# Side-chain replacements in a minibinder against a plasmid pRiA4b ORF-3-like protein

A tryptophan, set in a loop between a glycine and a glutamate, marks the site considered here on the plasmid pRiA4b ORF-3-like protein from Hyphomicrobiales. The site also takes in the preceding helix and neighbouring loops. All structures and binding outcomes below are computed predictions, and none is an experimental measurement.

Target sequence: MVLKSTTKRRSPTILQFRIFLKDVSPMVWRRVQVPSTMTLREFHGVLQVVMGWESIHLYQFVIRTVRYGSWETAANSPKVALDDLKLGKGSRFLYEYDLNIPWEHEIRLEERGSVKPETRYPNCPGGDGNCPQEDCGGPEGWMWRQDNAFGYEMVEDGGDAGRCVAPAVP

Starting minibinder, 77 residues: MILSFTILDDDDGEPVGTVSYDPDDDDDDDDVVFFQFQLDSGALALFYPDDDDPDLVILLVRDKKTGEITTLLAKKN

Predicted starting complex, target first:
Amino acid sequence: MVLKSTTKRRSPTILQFRIFLKDVSPMVWRRVQVPSTMTLREFHGVLQVVMGWESIHLYQFVIRTVRYGSWETAANSPKVALDDLKLGKGSRFLYEYDLNIPWEHEIRLEERGSVKPETRYPNCPGGDGNCPQEDCGGPEGWMWRQDNAFGYEMVEDGGDAGRCVAPAVP
Amino acid sequence: MILSFTILDDDDGEPVGTVSYDPDDDDDDDDVVFFQFQLDSGALALFYPDDDDPDLVILLVRDKKTGEITTLLAKKN
Repeated sequence: MVLKSTTKRRSPTILQFRIFLKDVSPMVWRRVQVPSTMTLREFHGVLQVVMGWESIHLYQFVIRTVRYGSWETAANSPKVALDDLKLGKGSRFLYEYDLNIPWEHEIRLEERGSVKPETRYPNCPGGDGNCPQEDCGGPEGWMWRQDNAFGYEMVEDGGDAGRCVAPAVP
Repeated sequence: MILSFTILDDDDGEPVGTVSYDPDDDDDDDDVVFFQFQLDSGALALFYPDDDDPDLVILLVRDKKTGEITTLLAKKN
């Protein structure tokens, strides 16, 4: 029997990534599942949503020393599909957002699999940790606010103790 | 022109909202990824087109109040 070459295309491979936000505490991480046909530009969009950010700054991926990202950085085009990067299980790469005051992420390929029938992709099946606001001054600003809020907010005066309050004076 | 999509409920497929965007700034002729719009719930969303149906998109949505992340289906109007 000759298989018909015009039959339905095979489903894409599903890539499961773990994303760690570097230099913040408590740890912030997310797990995402994406089609292998997704481009790095689209993957940037996934990362922005799962971090709660609005994609208003430049970004880049650094994969085996090759940069892909915003055209302003002279990086390679992010229109490269994840399939074309030839990532193996356990591959790790960097994603940076806001190249002036960077948020750095370590991204690790955890698994490859087939599409599951009742699952939509992309999706985010796991994660932990509250994401910093993107305009809080990067990891250093985020950690400073927590340290200064610690001295003030630890007295539990009934209002702001459970939330990190921005400093009253810059 | 502005494109419009109807967001469908996961359970019964009923319309639960709409989302629109203007592709006039989408001169990146190969790109179909958009986000940075607000849904009525104050959520961020990523448009990701369905592989098989050009009238369907997948929305990866983060609720700004709860941080909950869900994947929804939307149909082009």

Each variant is made from, and compared with, the parent sequence, meaning the best design up to that point. Replacements are always in the binder.

(1) Y48L/L60R is far inferior to the parent sequence by the score. In the parent, binder Tyr48 rests against target Pro35, Met38, Glu42 and Pro122, while binder Leu60 covers target Val46, Val49, Pro122 and Asn123. The variant cannot be placed reliably on the target. Burying a charge in a largely nonpolar patch is a plausible cause, but this pair does not separate that effect from the loss of the aromatic ring.

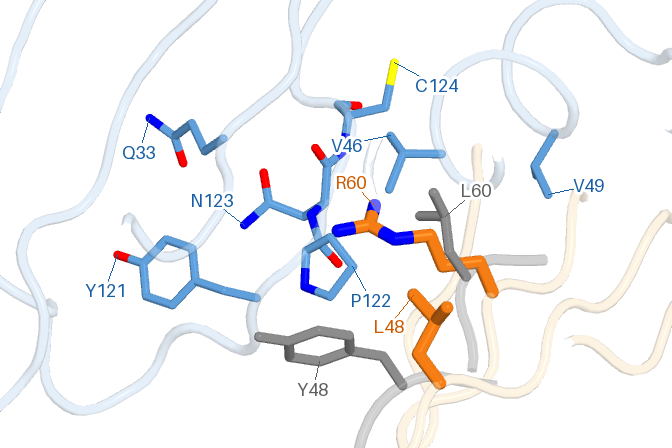
Y48L/L60R laid onto the parent's pose near target Val46, Val49 and Pro122, with old side chains gray, new ones orange and target residues blue. Here and below, any dashes link polar atoms that lie close in one sampled model; a bond that most other predictions lack is treated as absent in the text.

(2) L46F scores about level with the parent sequence, which is retained. Binder Leu46, on strand 4, lies against Gly45 and Val46 of the target helix. Phenylalanine also reaches target Glu42, Val49 and Pro122, but the binder shifts and its Lys64 loses a salt bridge to target Glu54. The wider contact brings no net predicted benefit.

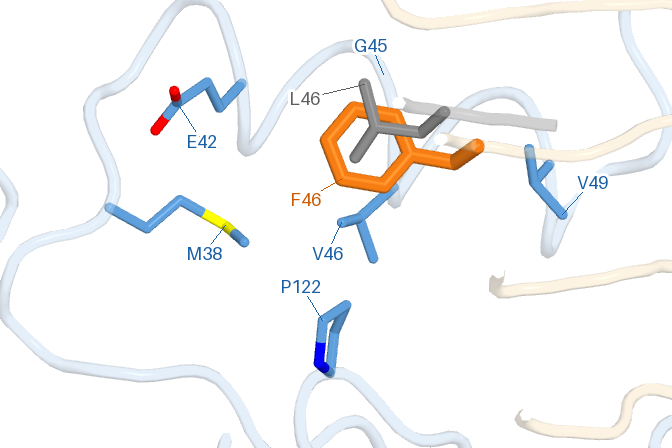
L46F beside target Glu42, Gly45, Val46, Val49 and Pro122.

(3) D51E leaves the score essentially unchanged and is not kept. Asp51, in a binder loop, only grazes target Pro12 and Thr37, whereas the longer glutamate hydrogen-bonds to Thr37. The salt bridge from binder Lys64 to target Glu54 again disappears; the two changes may offset each other, or both may be minor.

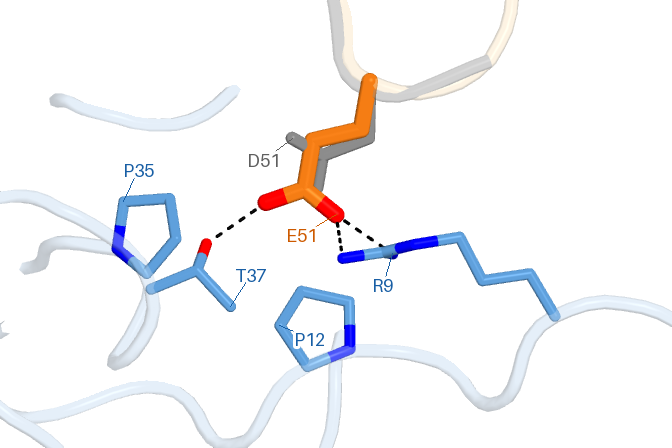
D51E with target Arg9, Pro12, Pro35 and Thr37.

(4) Q36E is comparable to the parent sequence by the score and is set aside. Gln36, on binder strand 3, leans on target Glu54. Glutamate makes no lasting contact, and the binder moves. Repulsion between the two acids could account for the separation, although it appears to cost little.

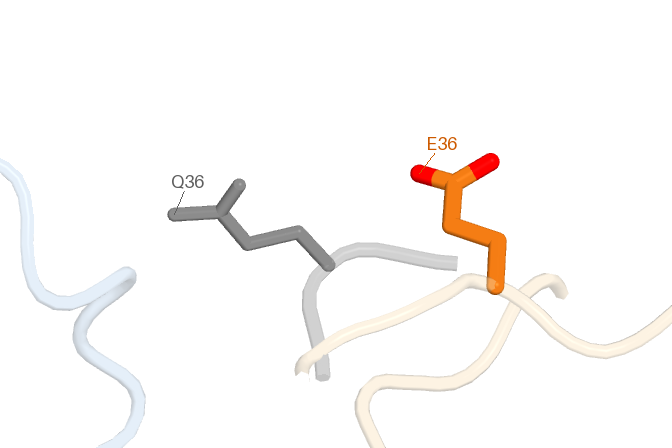
Q36E, with the parent binder laid onto the new pose and no target residue near enough to draw.

(5) With L46A the score hardly moves, and the parent sequence stands. Alanine is too short to maintain the leucine's contacts with target Gly45 and Val46. Since both a smaller and a larger nonpolar side chain are tolerated, binder position 46 seems not to require a close fit.

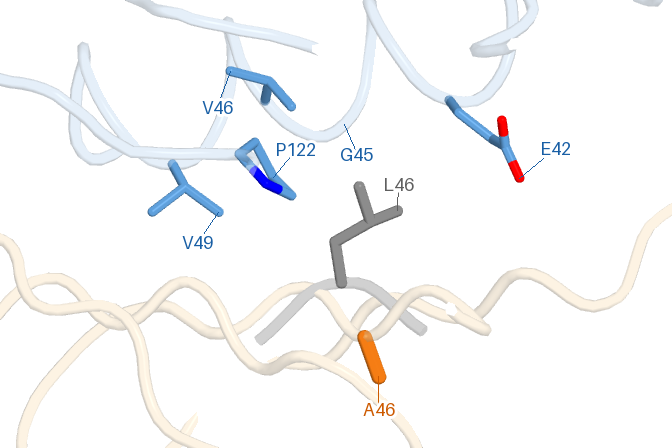
L46A facing target Gly45, Val46 and Val49.

(6) L44N is neither superior nor inferior by the score and is not adopted. Leu44, on binder strand 4, lies along the target's Gly52, Trp53 and Glu54. Asparagine trades this packing for a hydrogen bond to Glu54, while binder Asp30 gains a salt bridge to target Arg41 and binder Val32 meets target Glu42. These gains may compensate for the lost nonpolar surface.

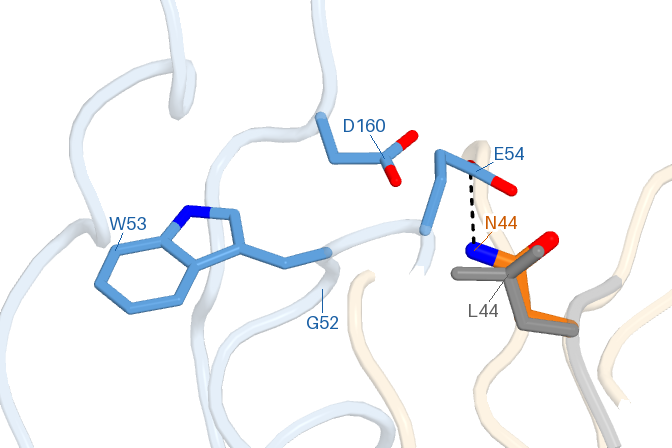
L44N next to target Gly52, Trp53 and Glu54.

(7) By the score, V61P is greatly inferior. Val61, on binder strand 5, only brushes target Val49, yet the proline variant has no dependable bound arrangement. Proline lacks the amide hydrogen used in strand pairing and restricts the backbone, so it probably distorts the strand that presents binder Leu60 and Arg62 to the target.

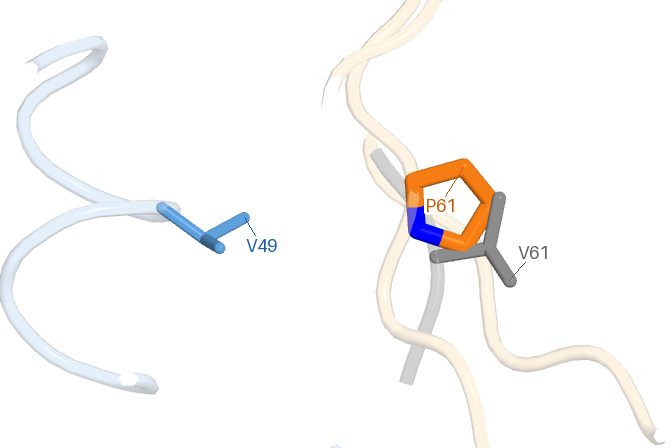
V61P near target Val49.

(8) D29N/K64E roughly ties with the parent sequence, and neither replacement is carried forward. Binder loop position 29 has no persistent target partner as either aspartate or asparagine. Reversing the charge of binder Lys64 removes its salt bridge to target Glu54, which suggests that this particular ion pair is dispensable.

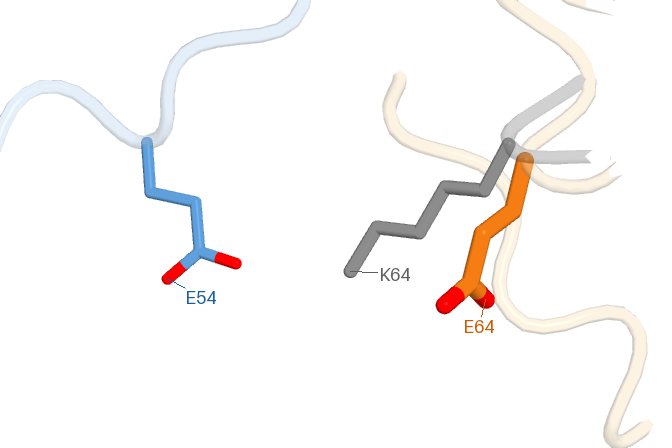
K64E and target Glu54.

(9) V33R/Y48K makes no appreciable difference to the score, so the parent sequence remains. Binder Val33 sits against target Glu42, which arginine only skims, and lysine keeps none of the steady contacts of binder Tyr48. The binder resettles, gaining a backbone hydrogen bond from its Thr71 to target Arg120 while losing contacts with target Asn123 and Glu54. Despite its broad footprint, the tyrosine appears replaceable in this setting.

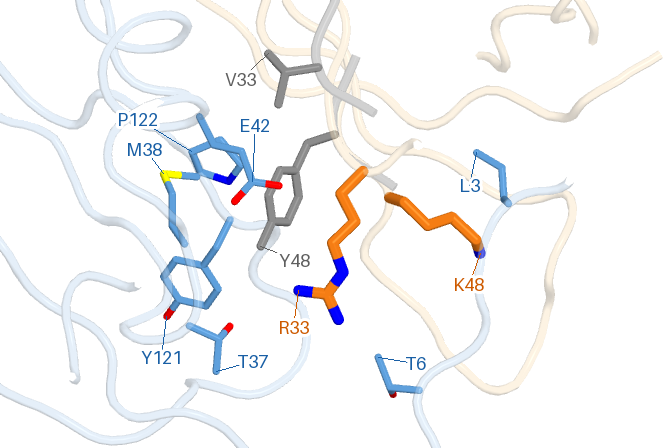
V33R/Y48K with target Thr37, Met38, Glu42 and Pro122.

(10) L60R alone proves far inferior by the score. The packing of binder Leu60 against target Val46, Val49, Pro122 and Asn123 gives way to a complex that cannot be modelled with confidence. This replacement is therefore enough to produce a loss like that of variant 1. The likely reason is that arginine is too long and too polar for a snug patch offering no counter-charge.

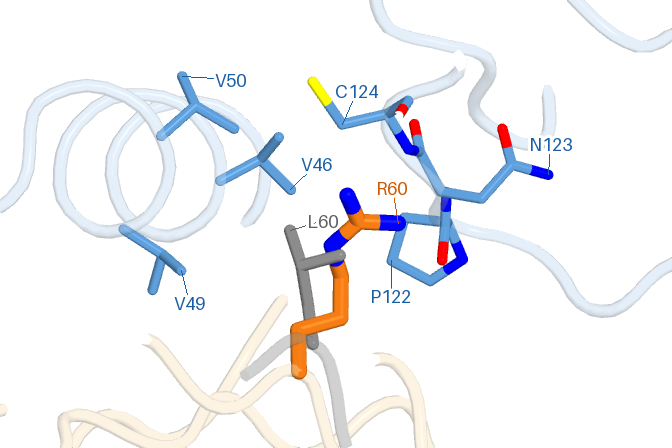
L60R laid onto the parent's pose among target Val46, Val49, Pro122 and Asn123.

(11) I58P scores on a par with the parent sequence and is not retained. Ile58, on binder strand 5, contacts target Arg120; proline meets target Tyr121 instead. In the shifted complex, binder Thr71 gains a backbone hydrogen bond to target Arg120. The contrast with V61P suggests that tolerance of proline depends on its place along the strand.

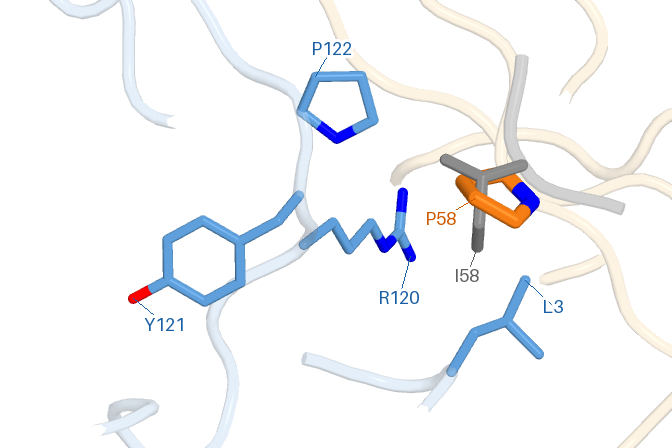
I58P beside target Arg120, Tyr121 and Pro122.

(12) Q36E/I69R is inferior by a wide margin in score. Ile69, on binder strand 6, normally nestles against target Val50 and Cys124, and binder Gln36 touches target Glu54; the variant yields no trustworthy placement. Because Q36E alone is neutral, suspicion falls on the arginine, which would bring charge onto a nonpolar surface. A joint effect is not excluded.

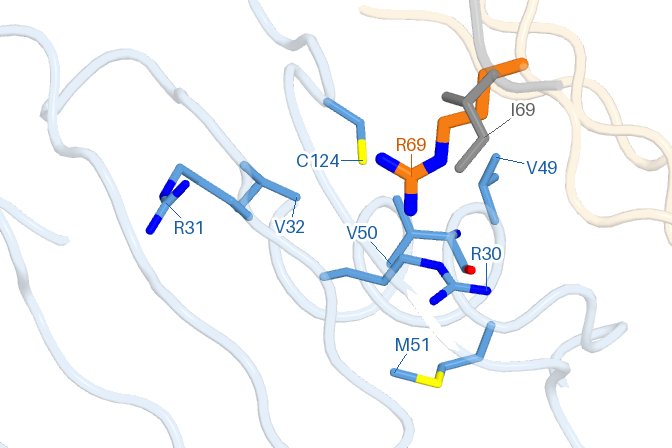
I69R laid onto the parent's pose near target Arg30, Val50 and Cys124.

(13) L60Y is inferior to the parent sequence by the score. Tyrosine keeps the leucine's partners and adds target Val50, but the binder is displaced. Although new contacts form along the target helix, binder Gln36 leaves target Glu54 and binder Tyr48 leaves target Pro122. Taken with L60R, this suggests that position 60 suits a compact aliphatic side chain, with aromatic bulk less damaging than charge.

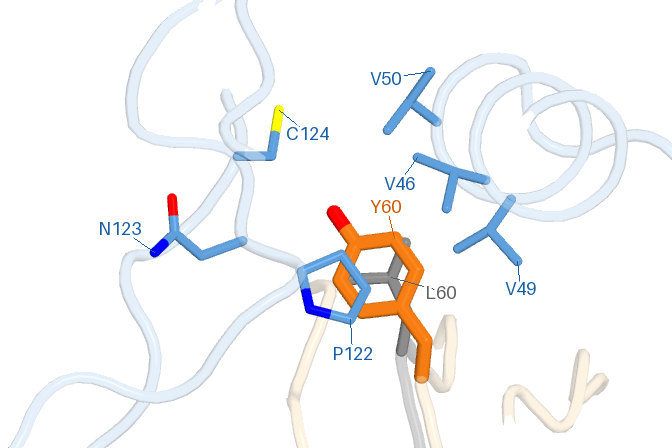
L60Y among target Val46, Val49, Val50, Pro122 and Asn123.

(14) Q38R is superior by the score and becomes the parent sequence. Gln38, on binder strand 3, has no stable partner, whereas the longer, positively charged arginine forms a salt bridge with target Glu54, which binder Lys64 relinquishes. Hydrogen bonds also appear from binder Gln36 to target Ser55 and from binder Asp51 to target Thr37. Engaging the glutamate from a strand may seat the binder better than doing so from a loop.

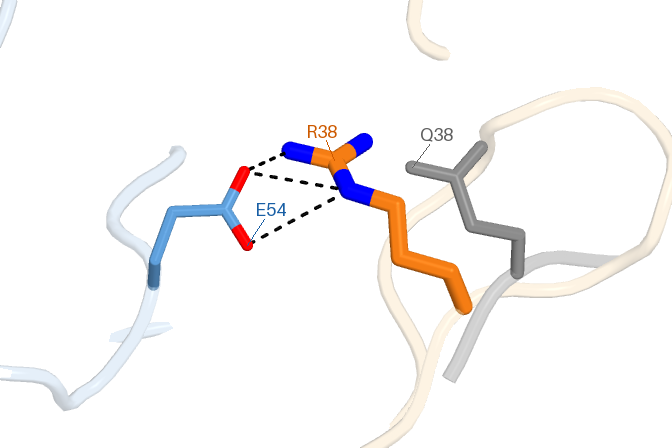
Q38R and target Glu54.

(15) D10N scores much like the new parent sequence and is not taken up. The salt bridge from binder loop residue Asp10 to target Arg120 becomes a hydrogen bond. A neutral polar partner apparently serves this arginine about as well as a charged one.

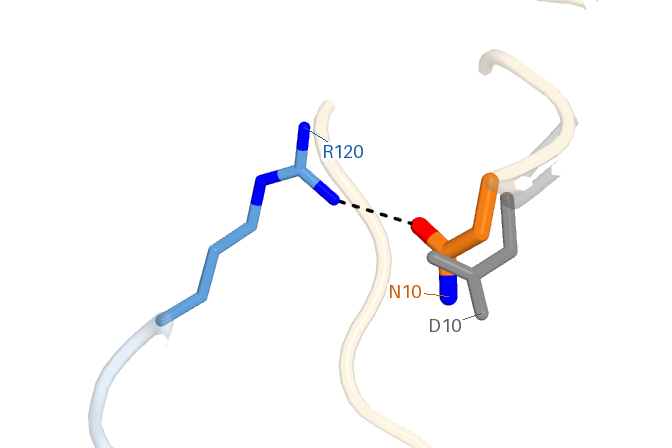
D10N and target Arg120.

(16) V33R/R38Y is superior by the score, and both replacements pass into the parent sequence. Binder Val33, by now lying against target His44 and Gly45, gives way to an arginine with no regular contact. At binder position 38, tyrosine exchanges the salt bridge for a hydrogen bond and packing with target Glu54. The binder shifts, and its Ile58 parts from target Arg120. The tyrosine's ring and hydroxyl offer a plausible explanation, but neither replacement is tested alone.

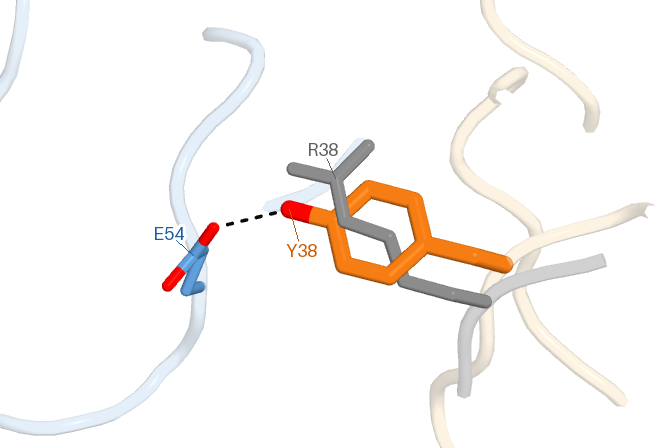
R38Y and target Glu54.

(17) Y38R/L46F comes out inferior by the score. Binder Arg38 restores the salt bridge to target Glu54 in place of the tyrosine's contacts, and binder Phe46 spreads onto target Glu42 and Val49. The binder moves, gaining contacts with target Pro35, Arg120 and Pro122 but losing others, including the hydrogen bond to target Thr37. The earlier neutrality of L46F hints that losing tyrosine matters, though phenylalanine may behave differently in this parent.

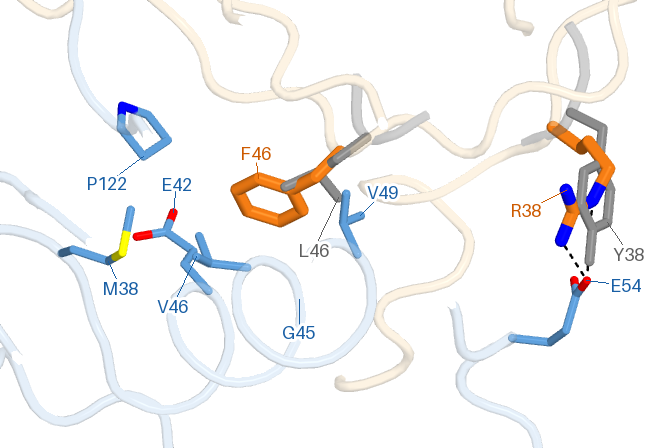
Y38R/L46F with target Glu42, Gly45, Val46, Val49 and Glu54.

(18) For D30E/L44I the score is far inferior to that of the parent sequence. Binder Asp30 pairs with target Lys79, a salt bridge that glutamate does not keep. Binder Leu44 presses on target Val49 and Gly52, which isoleucine scarcely reaches. The binder repositions and loses its hydrogen bonds to target Ser55 and Thr37. Branching next to the backbone, absent from leucine and the tolerated asparagine, may fit poorly at position 44, but the lost salt bridge could also be responsible.

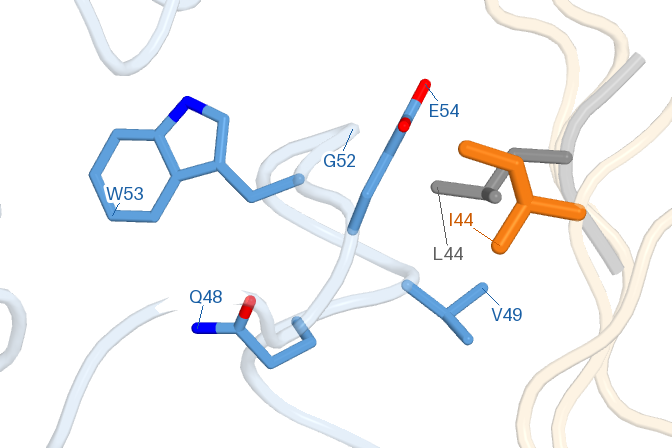
L44I near target Val49, Gly52, Trp53 and Glu54.

The best design overall is variant 16, which differs from the start by V33R/Q38Y. It is far superior to the starting design by the score, and its interface is predicted with confidence.

Final sequence: MILSFTILDDDDGEPVGTVSYDPDDDDDDDDVRFFQFYLDSGALALFYPDDDDPDLVILLVRDKKTGEITTLLAKKN

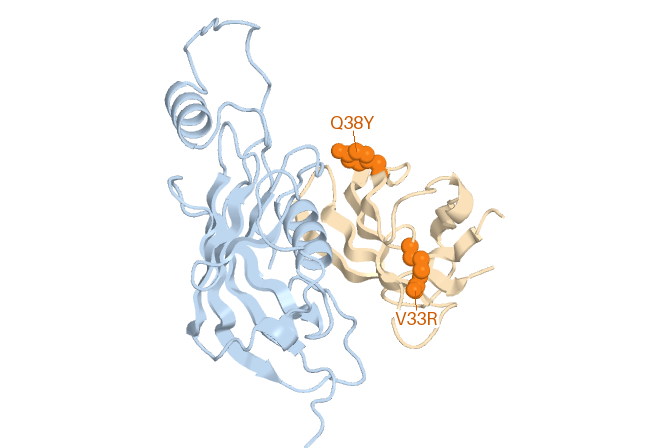
The final complex, with the target pale blue, the binder pale orange and the V33R/Q38Y side chains as orange spheres.

The predictions favor a binder that lays nonpolar strand residues over the target helix and the neighbouring loop from Arg120 to Cys124. The clearest preference is for leucine at binder position 60, against target Val46 and Val49. An aliphatic residue at binder position 69, against target Val50 and Cys124, probably matters too. Beside this core, both improvements involve a side chain at binder position 38 that reaches target Glu54: arginine helps, and tyrosine, together with binder Arg33, does better. In that arrangement, binder Gln36 hydrogen-bonds to target Ser55 and the backbone of Trp53, and binder Asp30 and Leu44 are best kept as a pair.

Binder positions 10, 46, 48, 51, 58 and 64 each tolerate change in at least one setting, and extra contacts there bring no predicted gain in binding. The predictions disfavor arginine or aromatic bulk at binder position 60, proline at 61 and, less certainly, arginine at 69.